# Exploring a minibinder for a HotDog domain protein

The target is the acyl-CoA thioesterase-like N-terminal HotDog domain-containing protein from Burkholderiales.

Target sequence: MSDSNYFTRMQRGLASAPAVAGLLGGVVRVADLVAGTLESDYIATRAFLNPAGQVQGGMLGAMLDDVTAMLVTATLADGEFCTTLNLNLSFLRPAQAGPLLGRARLERRGRNVCNVVGELRQDGQVVAIATAICMLVRPA

Starting minibinder: RPPFDFRELVGLEAYLRFMERAVESLEAFIEYVKKNPDDMNITEEDIEELREFLEYFKEEVEEAEEELARQ

Co-folded model of the target and the binder:
């Protein structure tokens, strides 16, 4: 099933990743669809920093939105997409420019909506967490 | 428990505050969708599933409050 979906084609270089992944330095490292989890690397550049030299919270939010949506995308049939309806964030520690690790886990799945949770780590510490509600969009 | 668990990652008090905000946010979203039925192409069936998610979030808040009280 996953061998022919958009996620699989993207991982094989046969489909374009979303443009936002390029901005965020996002690379999927592991997807475990039995466990309902996914991990991605991200890179915060100097362009993401606030005046205090810390990663802007909105950029961490974008990474969390990406990693949670990517997990849902990995579960979808070809031609299906997801869109984020609600994203609730907590910022727990400041983040610095450099690499971050995002992880997502599918929490609950309905017919057309699902709940996914995500975390970002930097240097072994959690910097932000999120809950996402995503809507599944199917071709007519 | 799932493979990663926010209670273990961030501690119980931080998890509780996070889930309380998640409840408030989802409540507001559901209310918006009910008042604006054409905005999101969200069916009454979808709204009922969102209410089930909200009930689950509220249960998580209750469980976290009870566990915190035992500490």
């Amino acid at each position: 099933m996953s061998d022919s979906n958009y996620f699989t084609r993207m991982q094989r270089g046969l489909a374009s990743a979303p443009a936002v992944a390029g901005l965020l330095g996002g690379v999927v490292r592991v997807a475990d669809l039995v466990a309902g989890t996914l991990e991605s690397d991200y890179i915060a550049t100097r362009a993401f920093l606030n005046p205090a030299g810390q990663v802007q919270g909105g950029m961490l939010g974008a990474m969390l939105d990406d990693v949670t949506a990517m997990l849902v995308t990995a579960t979808l049939a070809d031609g299906e997409f997801c869109t984020t309806l609600n994203l609730n964030l907590s910022f727990l520690r400041p983040a610095q420019a450099g690499p971050l690790l995002g992880r997502a886990r599918l929490e609950r799945r309905g017919r057309n909506v699902c709940n996914v949770v995500g975390e970002l780590r930097q240097d072994g510490q959690v910097v932000a967490i999120a809950t996402a509600i995503c809507m599944l969009v199917r071709p007519a | 428990r799932p493979p990663f668990d926010f209670r273990e990652l961030v501690g119980l008090e931080a998890y509780l505050r996070f889930m309380e905000r998640a409840v408030e946010s989802l409540e507001a979203f559901i209310e918006y969708v009910k008042k604006n039925p054409d905005d999101m192409n969200i069916t009454e069936e979808d709204i009922e599933e969102l209410r089930e998610f909200l009930e689950y979030f509220k249960e998580e808040v209750e469980e976290a409050e009870e566990e915190l009280a035992r500490q």

Every structure and binding outcome described here comes from computational prediction rather than measurement.

## Helices 2 and 3 against the target's strands

Would you expect F18M+E45V to help the starting binder engage the target? No, the pair is predicted to hinder engagement. In helix 2, binder Phe18 lies against target strand residues Leu89, Ser90, Ile129, Ala130 and Thr131, while in helix 3, Glu45 forms a salt bridge with target Arg111. The candidate cannot be placed reliably, and neither substitution can be blamed alone. The starting design remains the parent, meaning the best design so far.

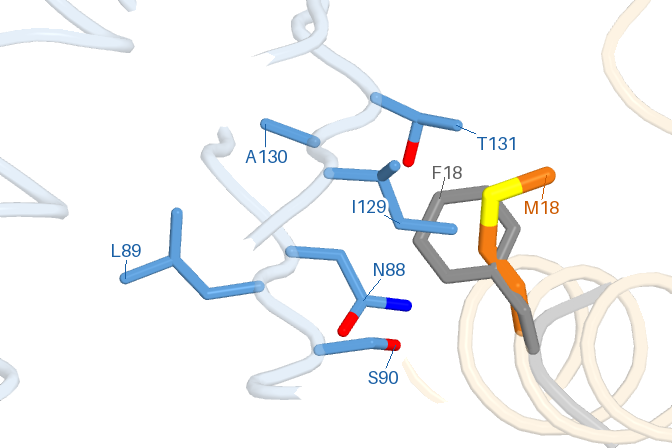
F18M is shown with target Asn88, Leu89, Ser90 and Ile129 to Thr131, with the old side chain gray, the new one orange and target residues blue. Throughout, dashed lines are the polar contacts of just the one model drawn; the text goes by what most predictions agree on, which may be fewer bonds.

Should F18L be avoided? Not necessarily, since it is predicted to be neutral. Leucine covers much the same patch, trading target Ser90 for Asn88, which suggests that a sizeable hydrophobic side chain can serve here without a ring. The parent is kept.

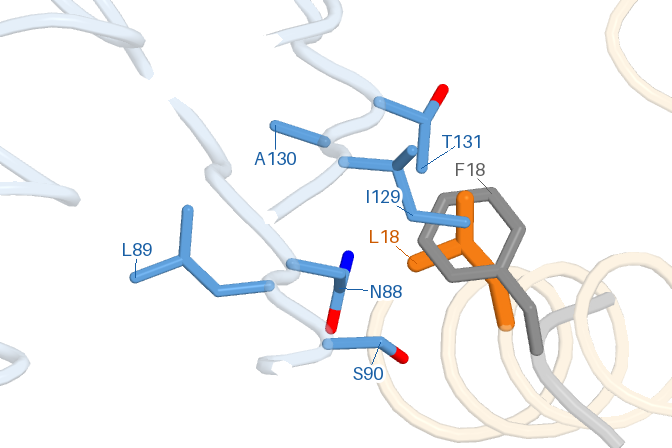
F18L is shown beside target Asn88 to Ser90 and Ile129 to Thr131.

What does I42V+E49R do to affinity for the target? It lowers predicted affinity and is dropped. In the parent, loop residue Ile42 touches target Met135, and Glu49 in helix 3 rests against target Gly110, Arg111 and Val113, hydrogen bonding to the Arg111 backbone. No dependable pose emerges, but a positive arginine plausibly suits that loop less well than a glutamate that can accept backbone hydrogen bonds.

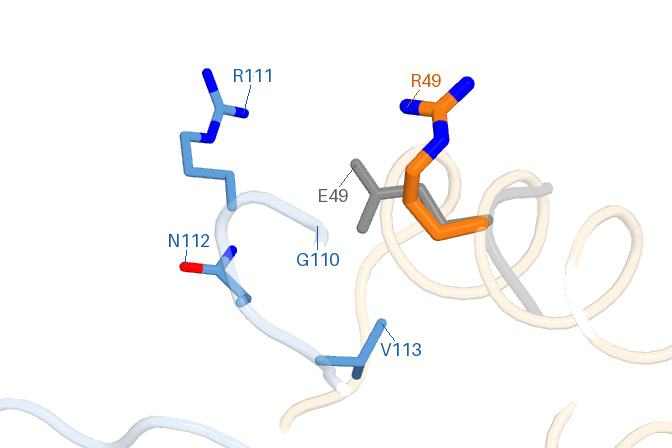
E49R is shown beside target Gly110, Arg111, Asn112 and Val113.

Does E45P+F53I weaken the interaction? No, the modelled interaction tightens. Binder Pro45 gives up the salt bridge and only grazes target Arg111. Further along helix 3, Phe53 spreads over target Arg108, Val113, Cys114, Asn115 and Ile133, whereas Ile53 keeps just Asn115 and Ile133. These losses do not explain the gain. Proline may suit the start of the helix, or isoleucine may fit more comfortably. Both substitutions pass into the new parent.

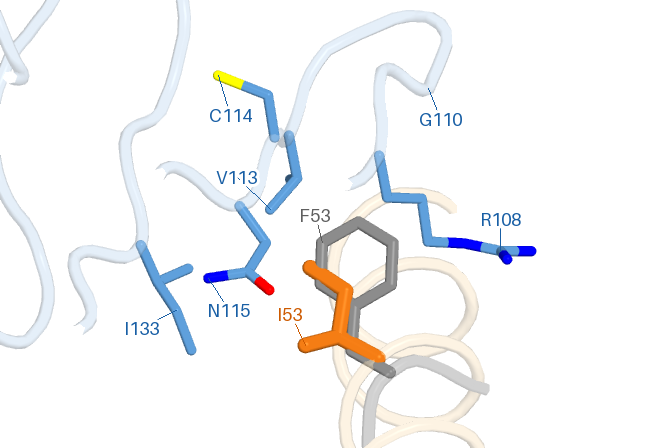
F53I is shown with target Arg108, Gly110, Val113 to Asn115 and Ile133.

Does L50E help or hurt? It hurts predicted binding badly and is discarded. Binder Leu50, in helix 3, makes a hydrophobic contact with target Val113, and the glutamate version has no trustworthy pose. The likely cost is stripping water from a charged group to press it against a nonpolar surface.

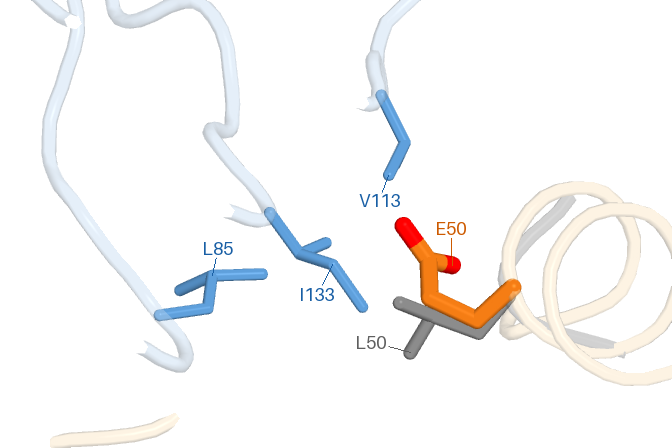
L50E is laid onto the parent's pose, near target Leu85, Val113 and Ile133.

## The N-terminal segment and positions along the helices

Suppose you need a binder at least as good as the parent: does F4L clear that bar? Yes, it is predicted to surpass it. In the binder's opening loop, Leu4 keeps phenylalanine's contacts with target Arg103, Ala104, Arg105, Val117 and Glu119, along with the backbone hydrogen bond to Arg105, and loses only Gly118. Neighbouring binder Pro3 gains packing and a backbone hydrogen bond with target Arg105, so the smaller side chain may let the loop settle against the strand. F4L is carried forward.

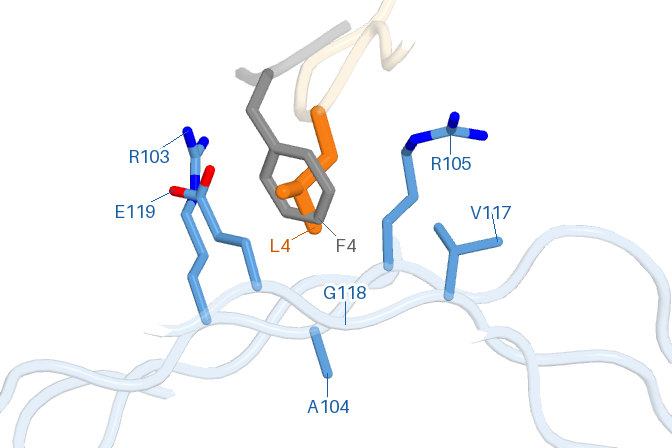
F4L is shown with target Arg103 to Arg105 and Val117 to Glu119.

Would you expect V10N to help engagement? No, it is expected to hinder it, and valine stays. Both residues reach from binder helix 1 to Leu92 in a target loop, but a polar amide is probably a poorer partner for leucine. Elsewhere, binder Pro3 loses its backbone hydrogen bond to target Arg105, and binder Arg1 approaches the like charge of target Arg103.

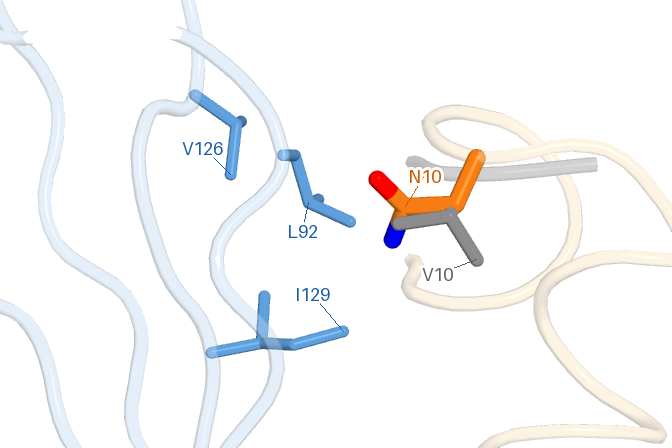
V10N is shown near target Leu92, Val126 and Ile129.

Should V33F+E60K be avoided? Yes, predicted binding drops, so the parent stands. Neither binder position, 33 in helix 2 or 60 in helix 3, touches the target consistently before or after. Contacts therefore do not explain the loss, though an effect on the binder's own fold is possible.

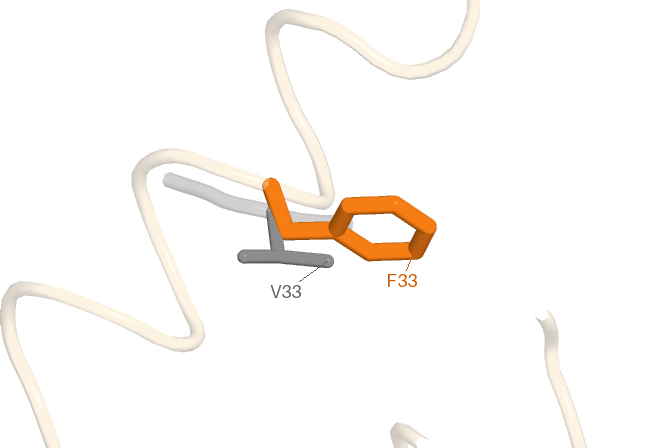
V33F is shown with no target residue near enough to draw.

What does P3Y+F57Y do to affinity? It leaves computed affinity about unchanged and is not adopted. Binder Tyr3 keeps proline's contacts with target Thr37 and Arg105, adding packing against Arg103 and a hydrogen bond to Glu39. In helix 3, Tyr57 stays against target Asn115 and now hydrogen bonds to it, but loses phenylalanine's contact with Ile133. New hydrogen bonds need not pay off, since they replace bonds to water.

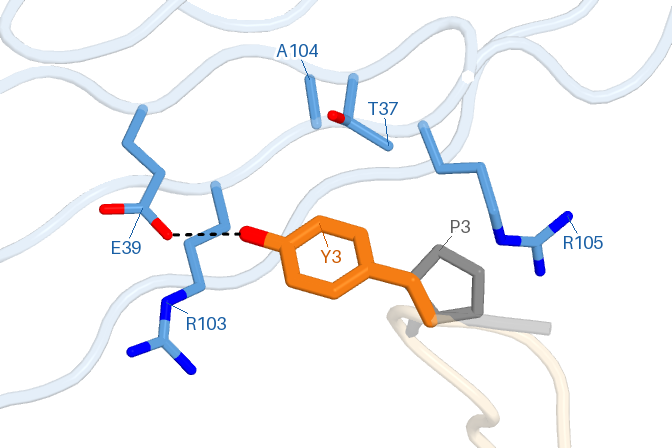
P3Y is shown with target Thr37, Glu39 and Arg103 to Arg105.

## Helix 3 and the target's Arg108 to Asn115 stretch

Does D46M+L50R weaken the interaction? Yes, it is predicted to weaken it severely, and the parent is kept. Binder Asp46 hydrogen bonds to target Asn112, a role methionine is poorly equipped for, and Arg50 puts a charge where leucine meets target Val113. The candidate's placement is uncertain and the effects cannot be separated, but together with L50E it suggests that position 50 dislikes charge of either sign.

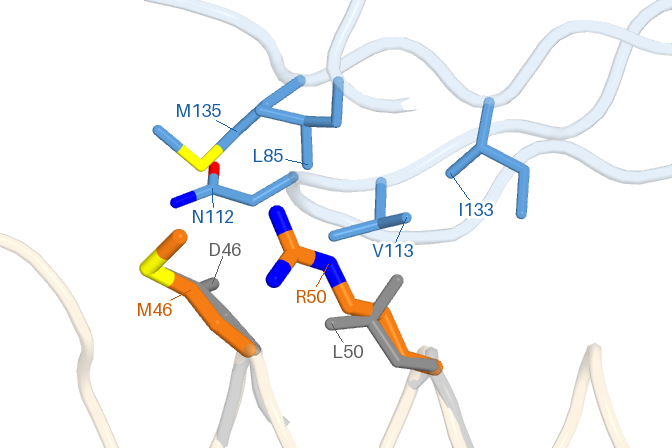
D46M+L50R is laid onto the parent's pose, near target Leu85, Asn112, Val113, Ile133 and Met135.

Does E52P help or hurt? It hurts greatly in the prediction and is dropped. Binder Pro52 still touches target Arg108 but cannot form glutamate's salt bridge with it. The larger problem may be the backbone: proline lacks an amide hydrogen and tends to disrupt a helix, and position 52 lies deeper in helix 3 than Pro45 does.

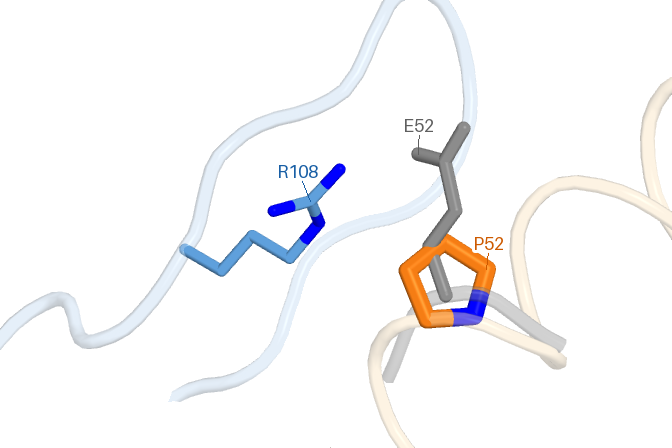
E52P is shown beside target Arg108.

Is V33F+F57Y at least as good as the parent? No, it is predicted to fall short and is set aside. Binder Tyr57 again trades packing against target Ile133 for a hydrogen bond to Asn115, while position 33 still makes no lasting target contact. V33F has now appeared in two losing pairs, which casts suspicion on it, although neither pair isolates it.

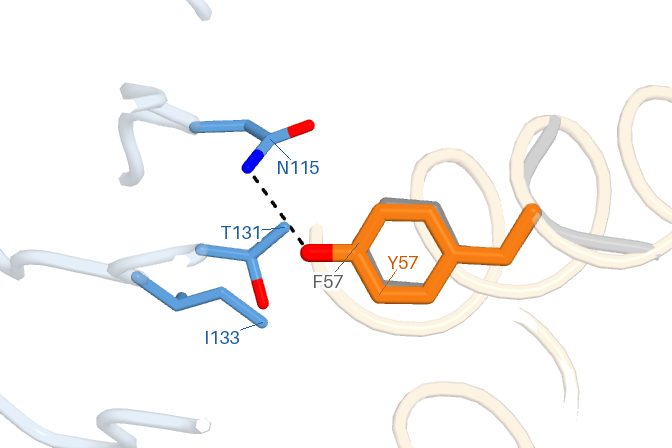
F57Y is shown with target Asn115, Thr131 and Ile133.

Would you expect D46R to help the binder engage? No, modelled engagement is far worse, so aspartate stays. Binder Arg46 lies against target Asn112, Val113 and Met135 and hydrogen bonds to the Leu136 backbone, but aspartate's hydrogen bond to Asn112 is gone. Binder Ile42 also loses target Met135, and binder Glu52 loses its salt bridge. The long, positive side chain may crowd its neighbours and sit poorly near the target's arginines.

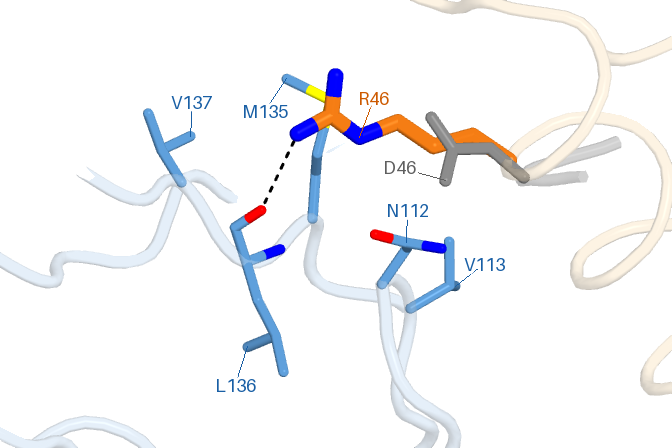
D46R is shown with target Asn112, Val113 and Met135 to Val137.

## Across the target's sheet and the binder's connecting loop

Should R21E+I53T be avoided? Not necessarily, as its computed effect is neutral. In binder helix 2, Arg21 hydrogen bonds to target Ser90 and the Leu89 backbone, whereas Glu21 merely brushes Asn88. Binder Thr53 keeps target Asn115 but loses Ile133. These contacts seem dispensable, unless something offsets them, such as binder Tyr56 gaining contact with target Arg108. The parent is unchanged.

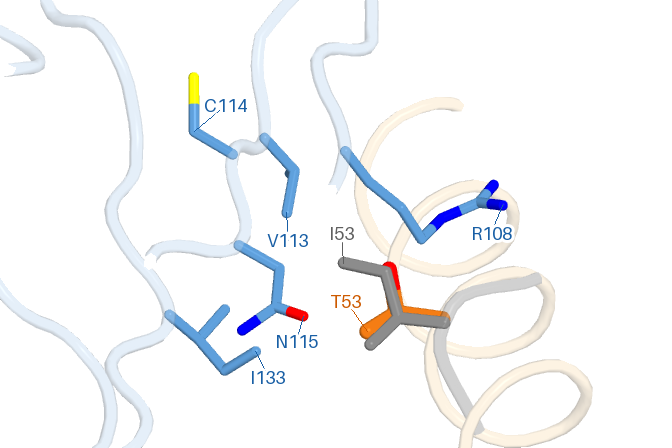
I53T is shown with target Arg108, Val113 to Asn115 and Ile133.

What does F6Y+E49R do to affinity? It sharply lowers predicted affinity and is discarded. In binder helix 1, Phe6 occupies a nonpolar patch formed by target Val117, Gly118, Ile129 and Ala130, while binder Glu49 hydrogen bonds to the backbone of target Arg111, Asn112 and Val113. With no reliable pose, a buried hydroxyl and lost loop bonds are only plausible explanations. Both candidates containing E49R fare poorly, but each carries another substitution.

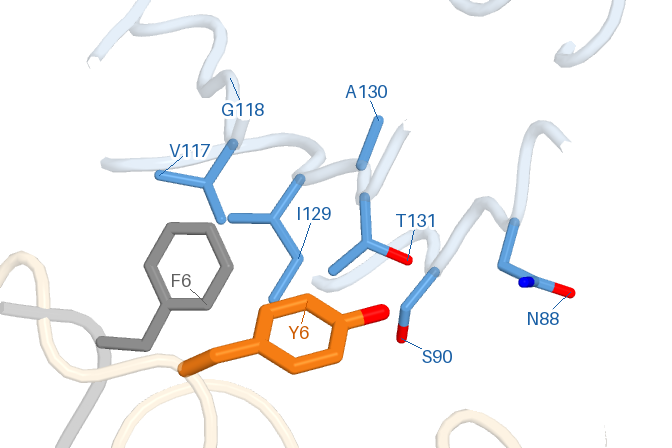
F6Y is shown with target Asn88, Ser90, Val117, Gly118 and Ile129 to Thr131.

Does F6L+R17K weaken the interaction? No, it is predicted to tighten it, and this candidate becomes the parent. Binder Leu6 retains target Val117 and Ile129 while releasing Gly118 and Ala130. Position 17, in helix 2, has no consistent target contact as either arginine or lysine. An easier fit for leucine on the nonpolar patch is a reasonable guess, but Lys17 could contribute indirectly.

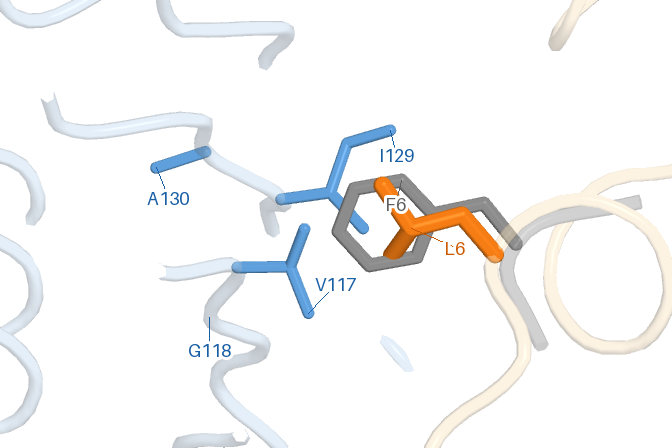
F6L is shown with target Val117, Gly118, Ile129 and Ala130.

Does N41G+I42V help or hurt? Neither, according to the prediction, so the parent stays. In the loop between binder helices 2 and 3, position 41 only skims target Met135 with either residue. Val42 keeps isoleucine's contacts with target Leu85 and Met135, apparently preserving the hydrophobic cover.

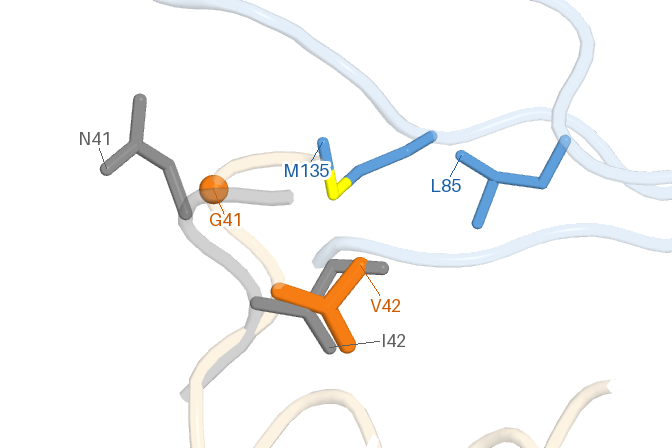
N41G+I42V is shown near target Leu85 and Met135.

If you need to equal the parent, does I42V alone clear the bar? Yes, it matches the parent in predicted binding, without replacing it. Binder Val42 touches target Met135 but here loses Leu85. This tolerance points toward E49R as the trouble in I42V+E49R, although that candidate has a different parent.

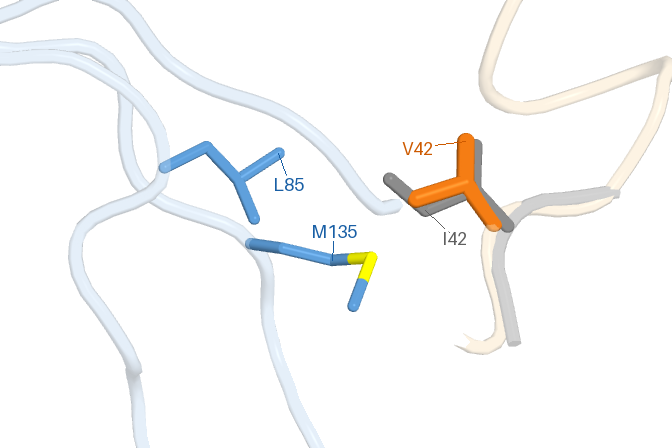
I42V is shown beside target Leu85 and Met135.

Would you expect L6V+F18Y to help engagement? No, the pair is predicted to hinder it greatly and is dropped. Binder Val6 scarcely reaches target Val117 and Ile129. Binder Tyr18 gains hydrogen bonds to target Thr131 and the Asn88 backbone but loses packing against Asn88, Leu89 and Ala130, and binder Val10 loses target Ile129. Thinner hydrophobic packing probably outweighs the polar gains, though the blame cannot be divided.

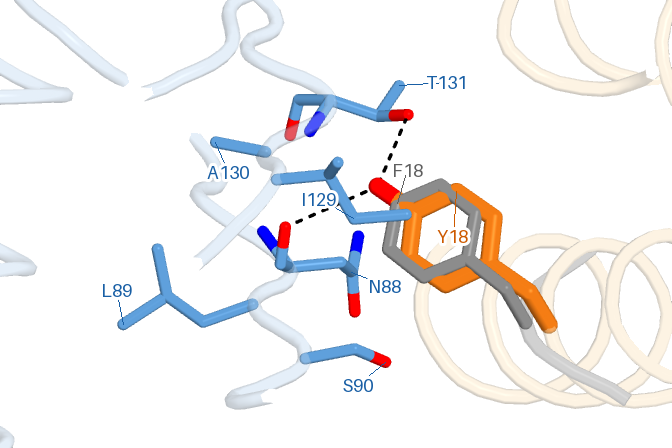
F18Y is shown with target Asn88 to Ser90 and Ile129 to Thr131.

## The interface as a whole

The best design combines F4L+F6L+R17K+E45P+F53I and is predicted to bind far better than the starting design.

Its sequence: RPPLDLRELVGLEAYLKFMERAVESLEAFIEYVKKNPDDMNITEPDIEELREILEYFKEEVEEAEEELARQ

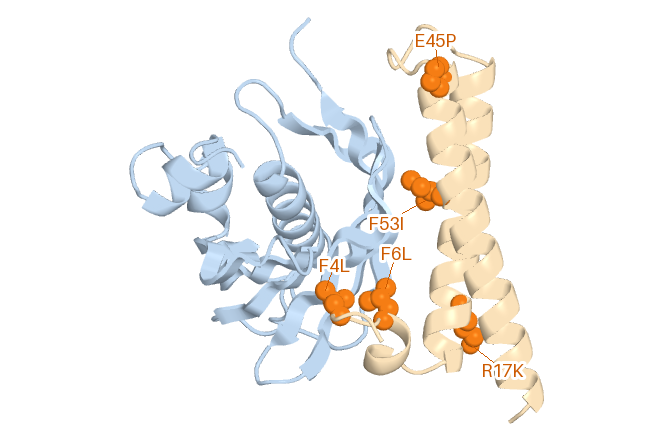
The whole final complex is shown with the target pale blue, the binder pale orange and side chains that differ from the start as orange spheres.

The predictions favor a binder that covers the target's strands with hydrophobic side chains of suitable size. Leucine is preferred to phenylalanine at binder position 4, where the backbone hydrogen bonds to target Arg105. Binder Leu6, against target Val117 and Ile129, and binder Ile53, against target Asn115 and Ile133, also replace phenylalanines, though each improves the prediction only as part of a pair. Binder Val10 and Leu50 are best kept nonpolar, facing target Leu92 and Val113 respectively. Binder position 18 accepts phenylalanine or leucine, and position 42 isoleucine or valine.

At the target's loop around Arg111 and Asn112, the predictions favor acidic hydrogen bond acceptors: binder Asp46 and, on less direct evidence, Glu49. They argue against arginine at those positions, charge at 50, asparagine at 10 and proline at 52. Paired substitutions also suggest caution with valine or tyrosine at binder position 6, tyrosine at 18 and phenylalanine at 33. On this target, a comfortable fit appears to matter more than extra contacts.